# Mutating a nanobody against an antibiotic biosynthesis monooxygenase family protein

The target is an antibiotic biosynthesis monooxygenase family protein from Desulfobacteraceae, or possibly one domain of it: MPVKVVIKRKFKNPDIPKISQMLVQARTNAMHEQGYISSETLRGCENPNEIVVLSMWEEKKDWDNFKDCSTRRELEAVFAEMLEAPAEAVVYRMGMGAP

The starting nanobody, numbered sequentially along its chain: EVQLQASGGGLVQAGGSLRLSCAASGRTDGIFVMAWFRQAPGKEREFVTAINLLVGKPSYTDSVKGRFTISRDNAKNTVYLEMNSLKPEDTAVYYCATSEIFALTVETYQRVDYYWGQGTQVTVSS

Folding the sequences together gives this model.
């Protein structure tokens, strides 16, 4: 069952070129993983330092494998230095139907 | 597609120095790691050093730490390997490589997929 992962980050310094490069890198790493479907990046209208990434995965286990892999953890540690608070990640099932 | 041109190899006496260069051309906008690997005759290719172009942090395998220095020239999409205090054990074909996959440590630099350049021979005589 596909899942959508919502990651919210609030950056303390608006170094937009660097943030953009890091987000591209996060997507590129995800694209090389089993079960990756798509992602999109949203920027807050009221708080432009708030950036949300929505990604979609074939199964929750595919996200769980990527979430914990060493290359992602290293990249997330670089993000953490730029954030006001830890990133917020929530996983949702696609749709309202039961199996 | 990316093209890699490695140069600067040669013959040098033990204790000597060499500077290798690796220039990237073509599709370079997705390159985040540039690395050097080496392969001695009859041995597996081994990691030497890499730099993450986003973070700017170099990493080195233990056997070259303190003797080799990787640096970059972003204007030319070029990395350099300054090799000092060379030993006969450093004799190998040195390969420049690039990756689109984020990595930051010796462990992860060895686990990502690379585009490989042509090798350049380094020979260190005793």
């Amino acid at each position: 069952m596909p899942v959508k992962v919502v990651i919210k980050r609030k950056f303390k310094n608006p170094d937009i070129p660097k943030i953009s490069q890091m987000l591209v890198q996060a997507r590129t790493n995800a694209m090389h993983e089993q079960g990756y479907i798509s992602s999109e990046t949203l920027r807050g209208c009221e708080n432009p330092n708030e950036i949300v990434v929505l990604s979609m995965w074939e199964e929750k286990k595919d996200w769980d494998n990527f979430k914990d892999c060493s290359t992602r953890r290293e990249l997330e540690a670089v993000f953490a230095e730029m954030l006001e608070a830890p990133a917020e990640a929530v996983v949702y099932r696609m749709g309202m139907g039961a199996p | 597609e990316v093209q890699l041109q490695a140069s600067g190899g040669g013959l040098v006496q033990a204790g000597g120095s060499l500077r290798l260069s690796c220039a990237a051309s073509g599709r370079t906008d997705g390159i985040f790691v540039m690395a050097w690997f080496r392969q001695a005759p009859g041995k597996e290719r081994e990691f030497v050093t890499a730099i993450n172009l986003l973070v700017g942090k170099p990493s080195y395998t233990d056997s070259v730490k303190g003797r080799f220095t990787i640096s970059r020239d972003n204007a030319k999409n070029t990395v350099y390997l300054e090799m000092n205090s060379l030993k006969p054990e450093d004799t190998a074909v040195y390969y420049c490589a690039t990756s689109e996959i984020f990595a930051l440590t010796v462990e992860t630099y060895q686990r990502v997929d690379y585009y490989w350049g042509q090798g350049t021979q380094v020979t260190v005589s005793s």

All structures and outcomes here are computed predictions, and none has been tested by experiment.

1. R111→N, in the nanobody's CDR3 loop, makes no real difference to the calculation. R111 hydrogen bonds to the target's S70, while the shorter asparagine has no lasting contact with the target. That bond appears to be dispensable. The starting design remains the current lead.

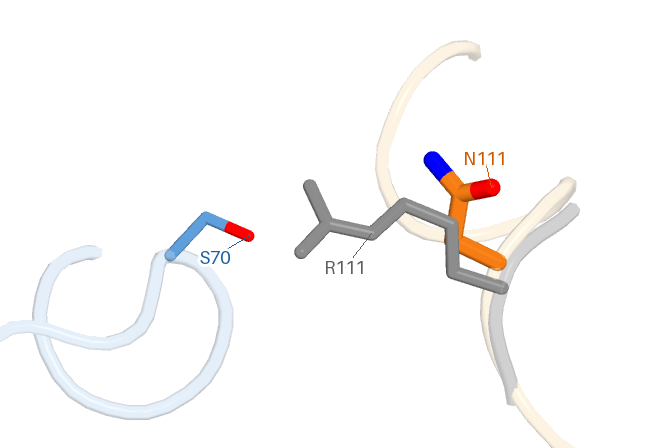
R111→N beside the target's S70, with the old side chain in gray, the new one in orange and target residues in blue. Here and below, any dashes link polar atoms that lie close in one sampled model; some don't hold up in repeat predictions, and the text doesn't count them.

2. L104→P, also in CDR3, is strongly disfavored by the calculation. L104 rests against the target's E74 and hydrogen bonds to it through the backbone, whereas the mutant cannot be placed on the target with confidence. Proline has no backbone NH to donate and restricts how a loop can bend, and either could be the trouble here.

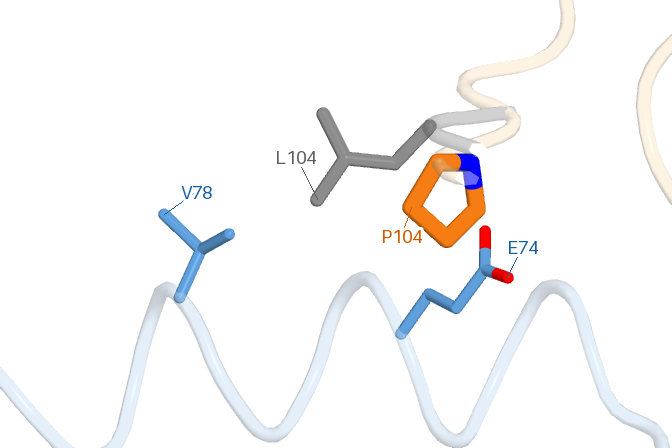
L104→P overlaid on the current lead's pose, with the target's E74 and V78.

3. I31→Y, in CDR1, is favored and becomes the current lead. Neither isoleucine nor tyrosine keeps up a contact with the target, but the neighboring residues gain some. The backbone of the nanobody's G30 now hydrogen bonds to the target's Q25, and its F32 reaches the target's Q21. The tyrosine probably acts indirectly, by changing how CDR1 sits.

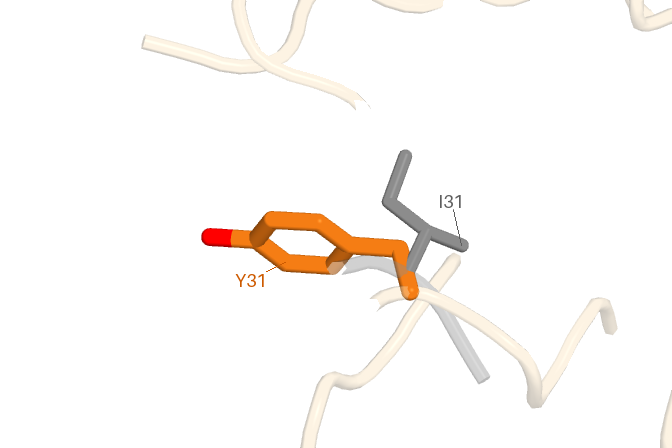
I31→Y, with no target residue near enough to show.

4. F32→V in CDR1 and D113→P in CDR3 are favored as a pair, and both are carried forward. Valine keeps phenylalanine's contact with the target's Q25 but gives up Q21, and the nanobody's G30 loses its new hydrogen bond. Meanwhile, the nanobody's L54 settles against the target's Q25, and its I101 against N29. Position 113 has no steady target contact before or after. A smaller residue at 32 may let the loops sit closer, or proline may stiffen CDR3, but the two effects cannot be separated.

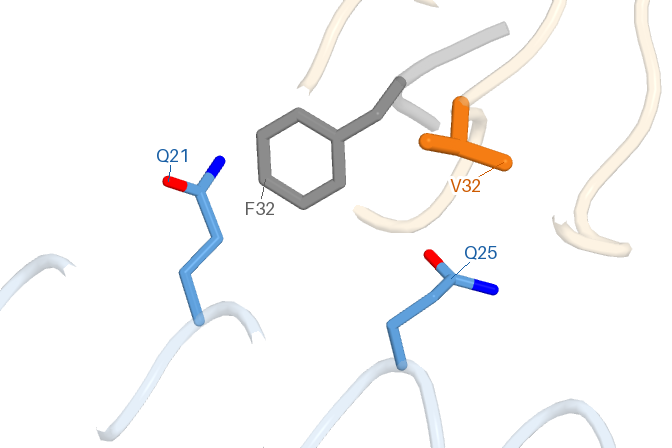
F32→V with the target's Q21 and Q25.

5. The calculation strongly disfavors F102→M in CDR3. F102 lies against the target's Q25, E74 and L75, bridging two helical stretches, and its backbone hydrogen bonds to N29. Methionine keeps all of this except the contact with E74. It is hydrophobic too, but a slim, flexible chain probably fills this space less well than a flat ring.

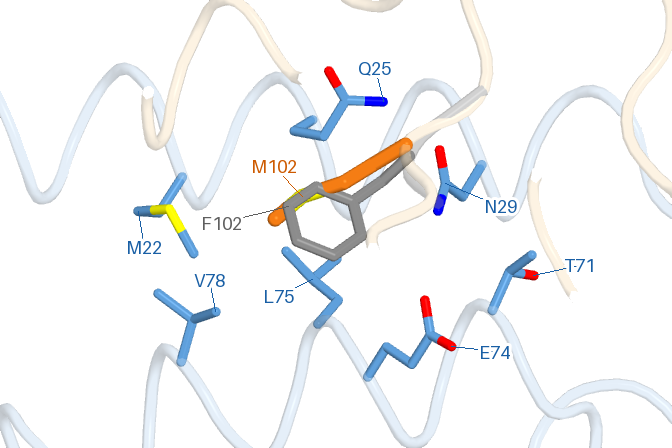
F102→M among the target's M22, Q25, N29, T71, E74, L75 and V78.

6. F102→K is heavily disfavored. The model finds no convincing placement for this mutant, so there are no new contacts to compare with those of phenylalanine. Although the target's acidic E74 is close by, lysine would also bring a charge near the nonpolar L75 and take away the ring, which is likely a poor exchange.

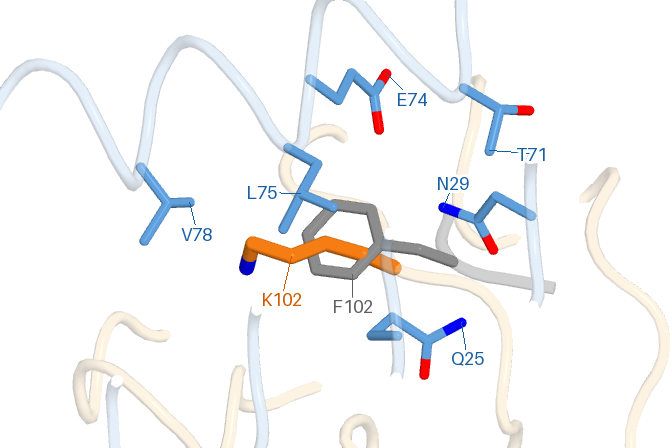
F102→K with the target's Q25, N29, T71, E74, L75 and V78.

7. Together, I101→V and F102→Q are disfavored by a wide margin. In the current lead, I101 leans on the target's N29 and H32, next to the patch that F102 covers. Shortening one side chain and making the other polar leaves the binding pose uncertain. Lost hydrophobic packing is a plausible cause, though the share due to each mutation is unknown.

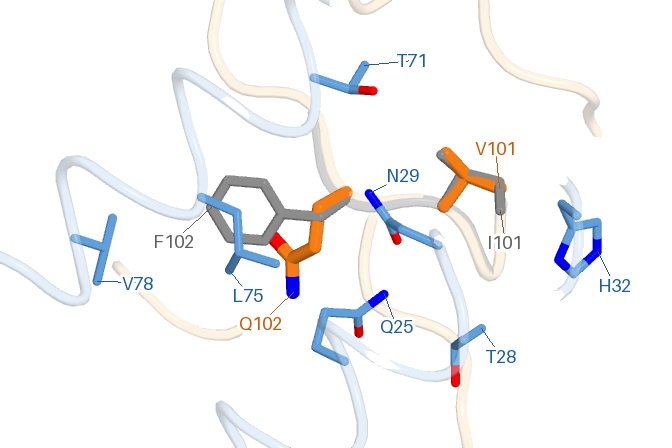
I101→V and F102→Q overlaid on the current lead's pose, with the target's Q25, T28, N29, H32, T71, L75 and V78.

8. T108→L, in CDR3, is strongly disfavored. Both side chains touch the target's S70, T71 and E74, but leucine has no hydroxyl, and threonine's hydrogen bond to E74 disappears. Other nanobody residues adjust: I101 reaches T71 and T105 adds a backbone bond to E74, while L54 loses Q25 and L104 stops packing against E74. This polar patch seems to suit a small hydrogen bond donor better than a larger, greasy side chain.

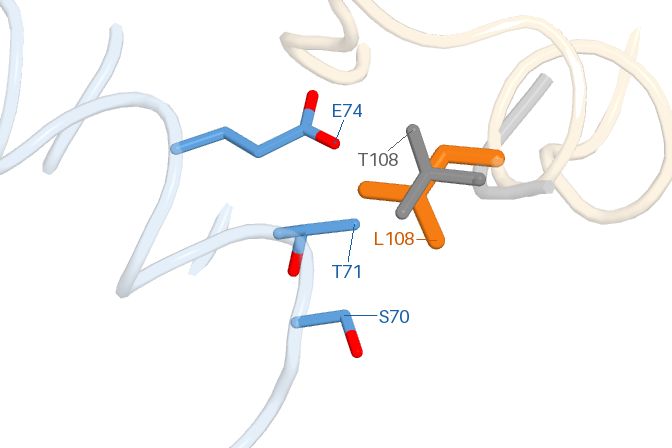
T108→L facing the target's S70, T71 and E74.

9. For A103→Y, in CDR3, the calculation is sharply unfavorable. Alanine only grazes the target's T71 and E74. Tyrosine makes fuller contact with T71, but the nanobody's I101 loses its contact with the target's N29. The large ring may push the loop out of position, so a new contact need not mean a better fit.

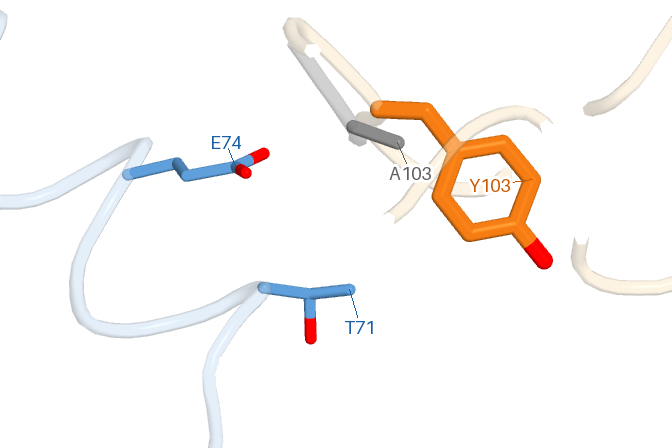
A103→Y near the target's T71 and E74.

10. G30→A in CDR1, combined with F102→Y, is strongly disfavored. Neither residue at position 30 has a steady target contact. Tyrosine at 102 retains the target's Q25 and L75 and the backbone bond to N29, but loses E74, and the nanobody's L54 comes away from the target's M22. The extra hydroxyl may be hard to accommodate, although replacing a flexible glycine could also contribute.

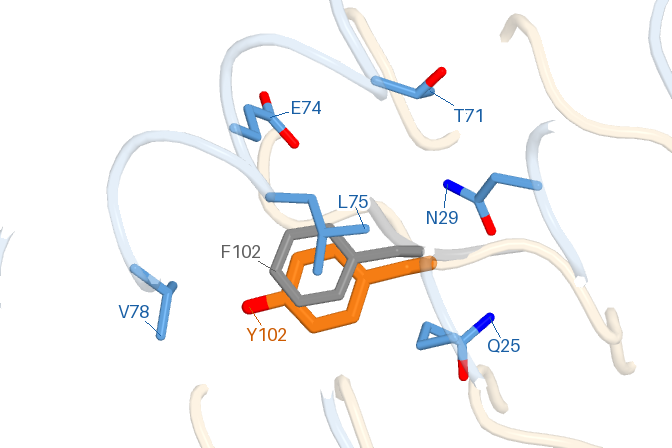
F102→Y with the target's Q25, N29, T71, E74, L75 and V78.

11. The calculation disfavors V32→E paired with T108→H. Glutamate only brushes the target's Q25, against which valine packs. Histidine preserves threonine's contacts, including the hydrogen bond to the target's E74, and adds a bond to T71. Elsewhere in the nanobody, R111 bonds to S70, I101 trades N29 for T71, and L104 stops packing against E74. The added hydrogen bonds are not enough, and the cost could come from the charge at 32, the bulk at 108, or both.

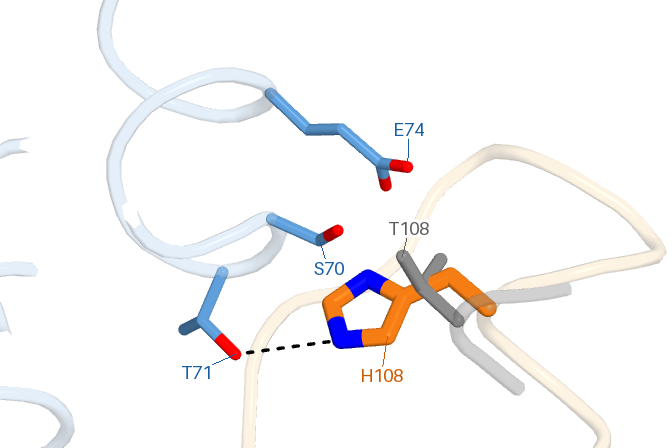
T108→H against the target's S70, T71 and E74.

12. F102→N with T105→N, both in CDR3, is heavily disfavored. In the current lead, T105 touches and hydrogen bonds to the target's E74, which F102 also contacts. With asparagine at both positions, no reliable pose emerges. Given the earlier single mutations at 102, losing the ring could be explanation enough, so this mutant says little about 105.

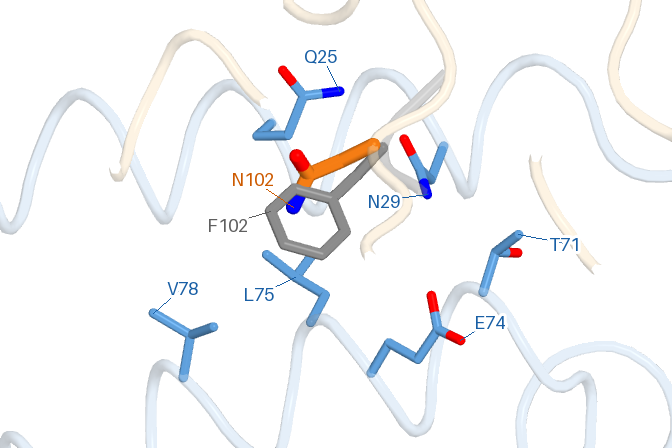
F102→N overlaid on the current lead's pose, with the target's Q25, N29, T71, E74, L75 and V78.

13. F102→H is strongly disfavored by the calculation. Histidine touches the same target residues as phenylalanine, Q25, E74 and L75, and keeps the backbone bond to N29, so the contacts do not explain the result. Its ring is smaller and more polar, which suggests that the site wants hydrophobic bulk as well as a flat shape.

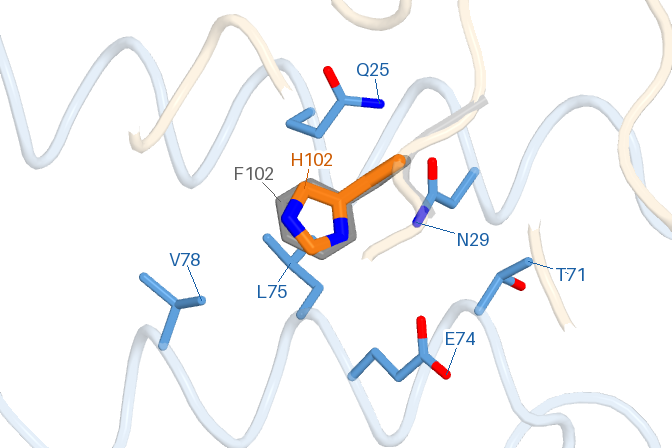
F102→H amid the target's Q25, N29, T71, E74, L75 and V78.

14. Q110→R, in CDR3, is neither favored nor disfavored to any clear degree. Glutamine makes no steady contact with the target, and nor does arginine, so the added positive charge seems to find no partner there. The current lead keeps Q110.

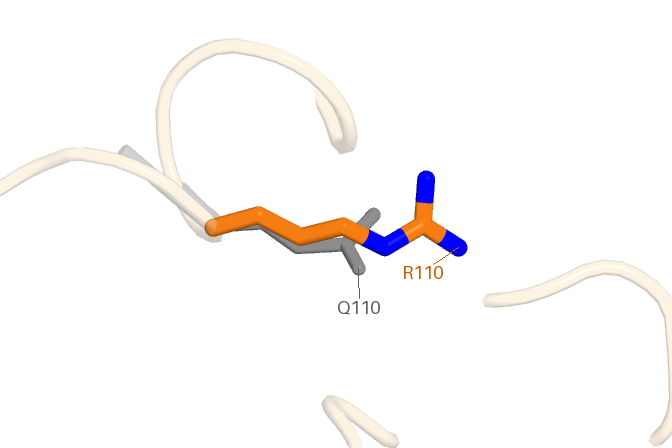
Q110→R, with no target residue close enough to draw.

15. I101→P is disfavored by a large margin. Isoleucine packs against the target's N29 and H32, but with proline the model cannot settle on a pose. Proline removes the branched side chain and constrains the backbone right beside the nanobody's F102, which may disturb that residue's fit and its hydrogen bond to N29.

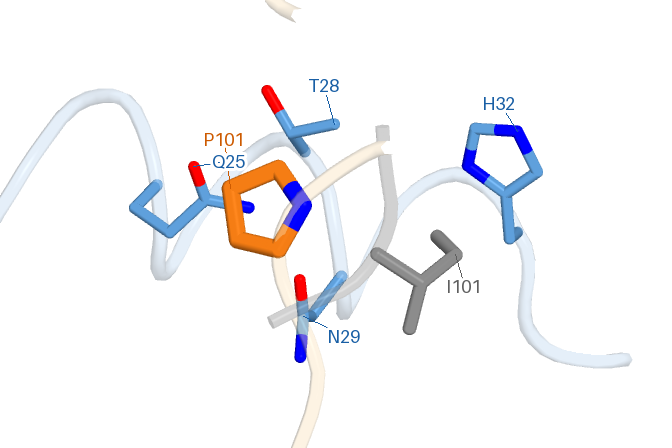
I101→P overlaid on the current lead's pose, with the target's Q25, T28, N29 and H32.

16. The calculation disfavors V32→M. Methionine touches the target's Q25 just as valine does, but the nanobody's L54 no longer does so. That L54 contact first appeared in the mutant that shrank F32 to valine, which fits the idea that a compact residue at 32 leaves room for it.

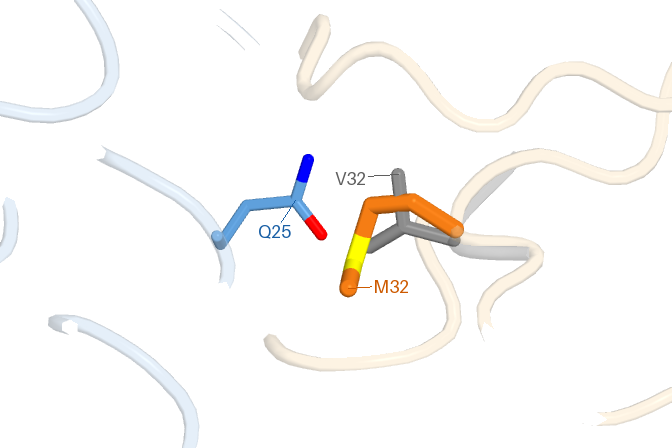
V32→M next to the target's Q25.

17. L54→Q in CDR2, together with F102→G, is strongly disfavored. L54 lies along the target's Q21, M22 and Q25, residues that line up on one face of a helix. The mutant makes this side chain polar and removes the one at 102 altogether, and its placement on the target becomes uncertain. With two hydrophobic contacts altered at once, the effect of L54→Q alone is unknown.

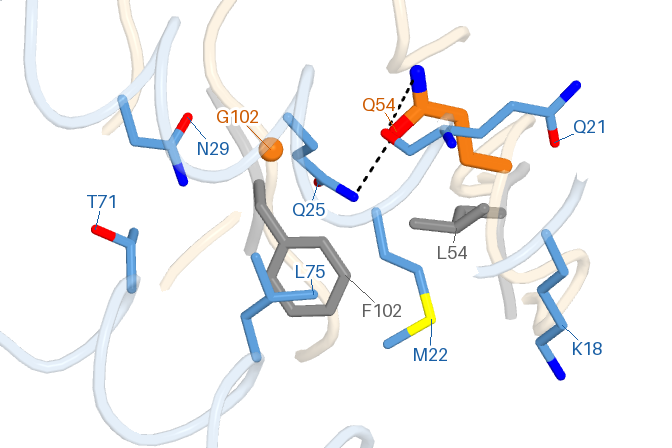
L54→Q and F102→G with the target's K18, Q21, M22, Q25, N29, T71 and L75.

18. T105→S is favored by the calculation and becomes the current lead. Serine keeps the side-chain hydrogen bond to the target's E74, gives up threonine's packing against it, and adds a backbone bond to the same residue. In the nanobody, I101 also reaches the target's T71 and T108 bonds to S70, while L104 stops packing against E74. Dropping a methyl group while keeping the hydroxyl may let the loop arrange its hydrogen bonds more comfortably around the glutamate.

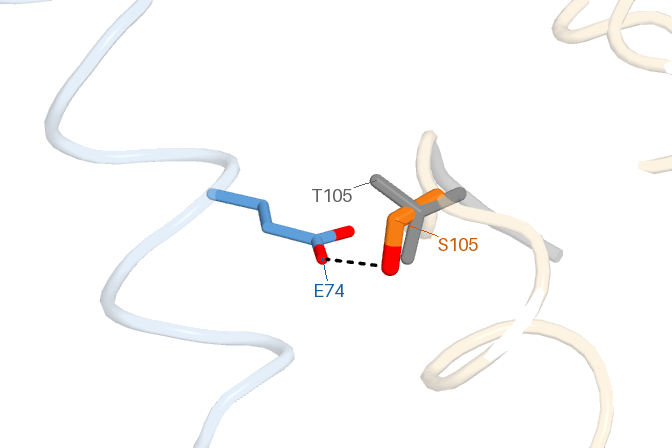
T105→S beside the target's E74.

19. L54→R with S105→H is heavily disfavored. In the current lead, L54 covers the target's Q21, M22 and Q25 and makes a backbone bond to K18, while S105 bonds to E74 through both side chain and backbone. The mutant has no dependable pose. Arginine would put a positive charge near the target's K18, and histidine may be too large for serine's place, but either could be responsible.

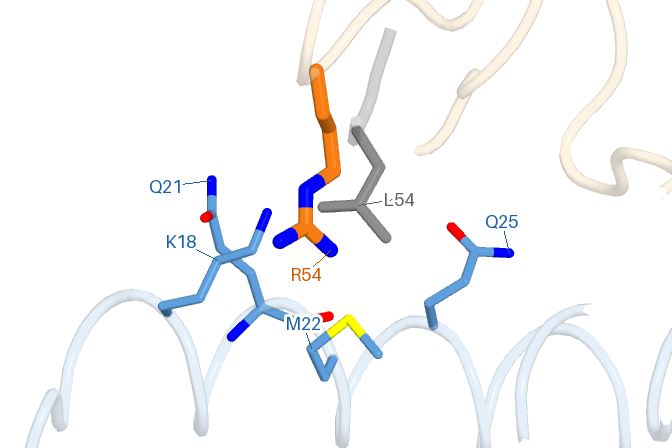
L54→R overlaid on the current lead's pose, with the target's K18, Q21, M22 and Q25.

The best design overall is mutant 18, which carries I31→Y, F32→V, D113→P and T105→S. The calculation favors it strongly over the starting nanobody and predicts its interface with confidence.

Its sequence is: EVQLQASGGGLVQAGGSLRLSCAASGRTDGYVVMAWFRQAPGKEREFVTAINLLVGKPSYTDSVKGRFTISRDNAKNTVYLEMNSLKPEDTAVYYCATSEIFALSVETYQRVPYYWGQGTQVTVSS

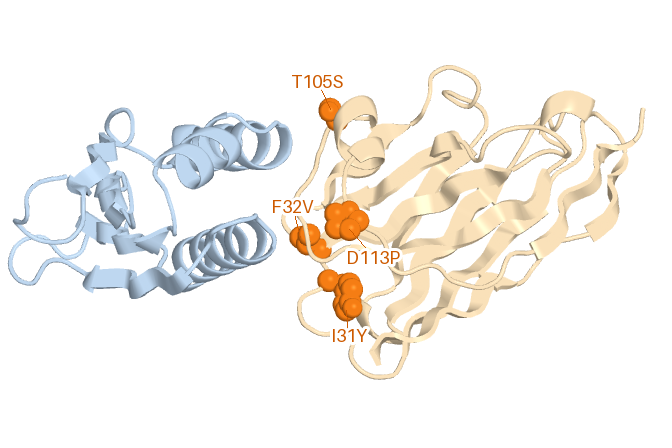
The whole final complex, with the target in pale blue, the nanobody in pale orange and the side chains that differ from the start as orange spheres.

What this target wants, according to the predictions, is a binder that spans two helical stretches, from K18 to H32 and from S70 to V78. The nanobody's CDR3 does most of this. Phenylalanine is favored at 102, against the target's Q25, E74 and L75, with a backbone bond to N29. Every mutant that replaces it is strongly disfavored, including the single changes to methionine, lysine and histidine. Beside it, the nanobody's I101 supplies hydrophobic contact with the target's N29, H32 and T71, and its E100, never varied, hydrogen bonds to Q25 and H32.

Around the target's E74, the predictions favor small hydroxyl side chains, serine at nanobody position 105 and threonine at 108, supported by backbone bonds from 104 and 105. On the other stretch, they favor a compact valine over methionine at nanobody position 32, against the target's Q25. In CDR2, the best design keeps L54 along the target's Q21, M22 and Q25 and V55 against V78, though neither is tested in isolation. Tyrosine at nanobody position 31 appears to help without any steady target contact, while the changes tried at 110 and 111 matter little.

The predictions argue against proline at nanobody positions 101 and 104, a bulky ring at 103, leucine at 108, and any of the replacements tried for F102.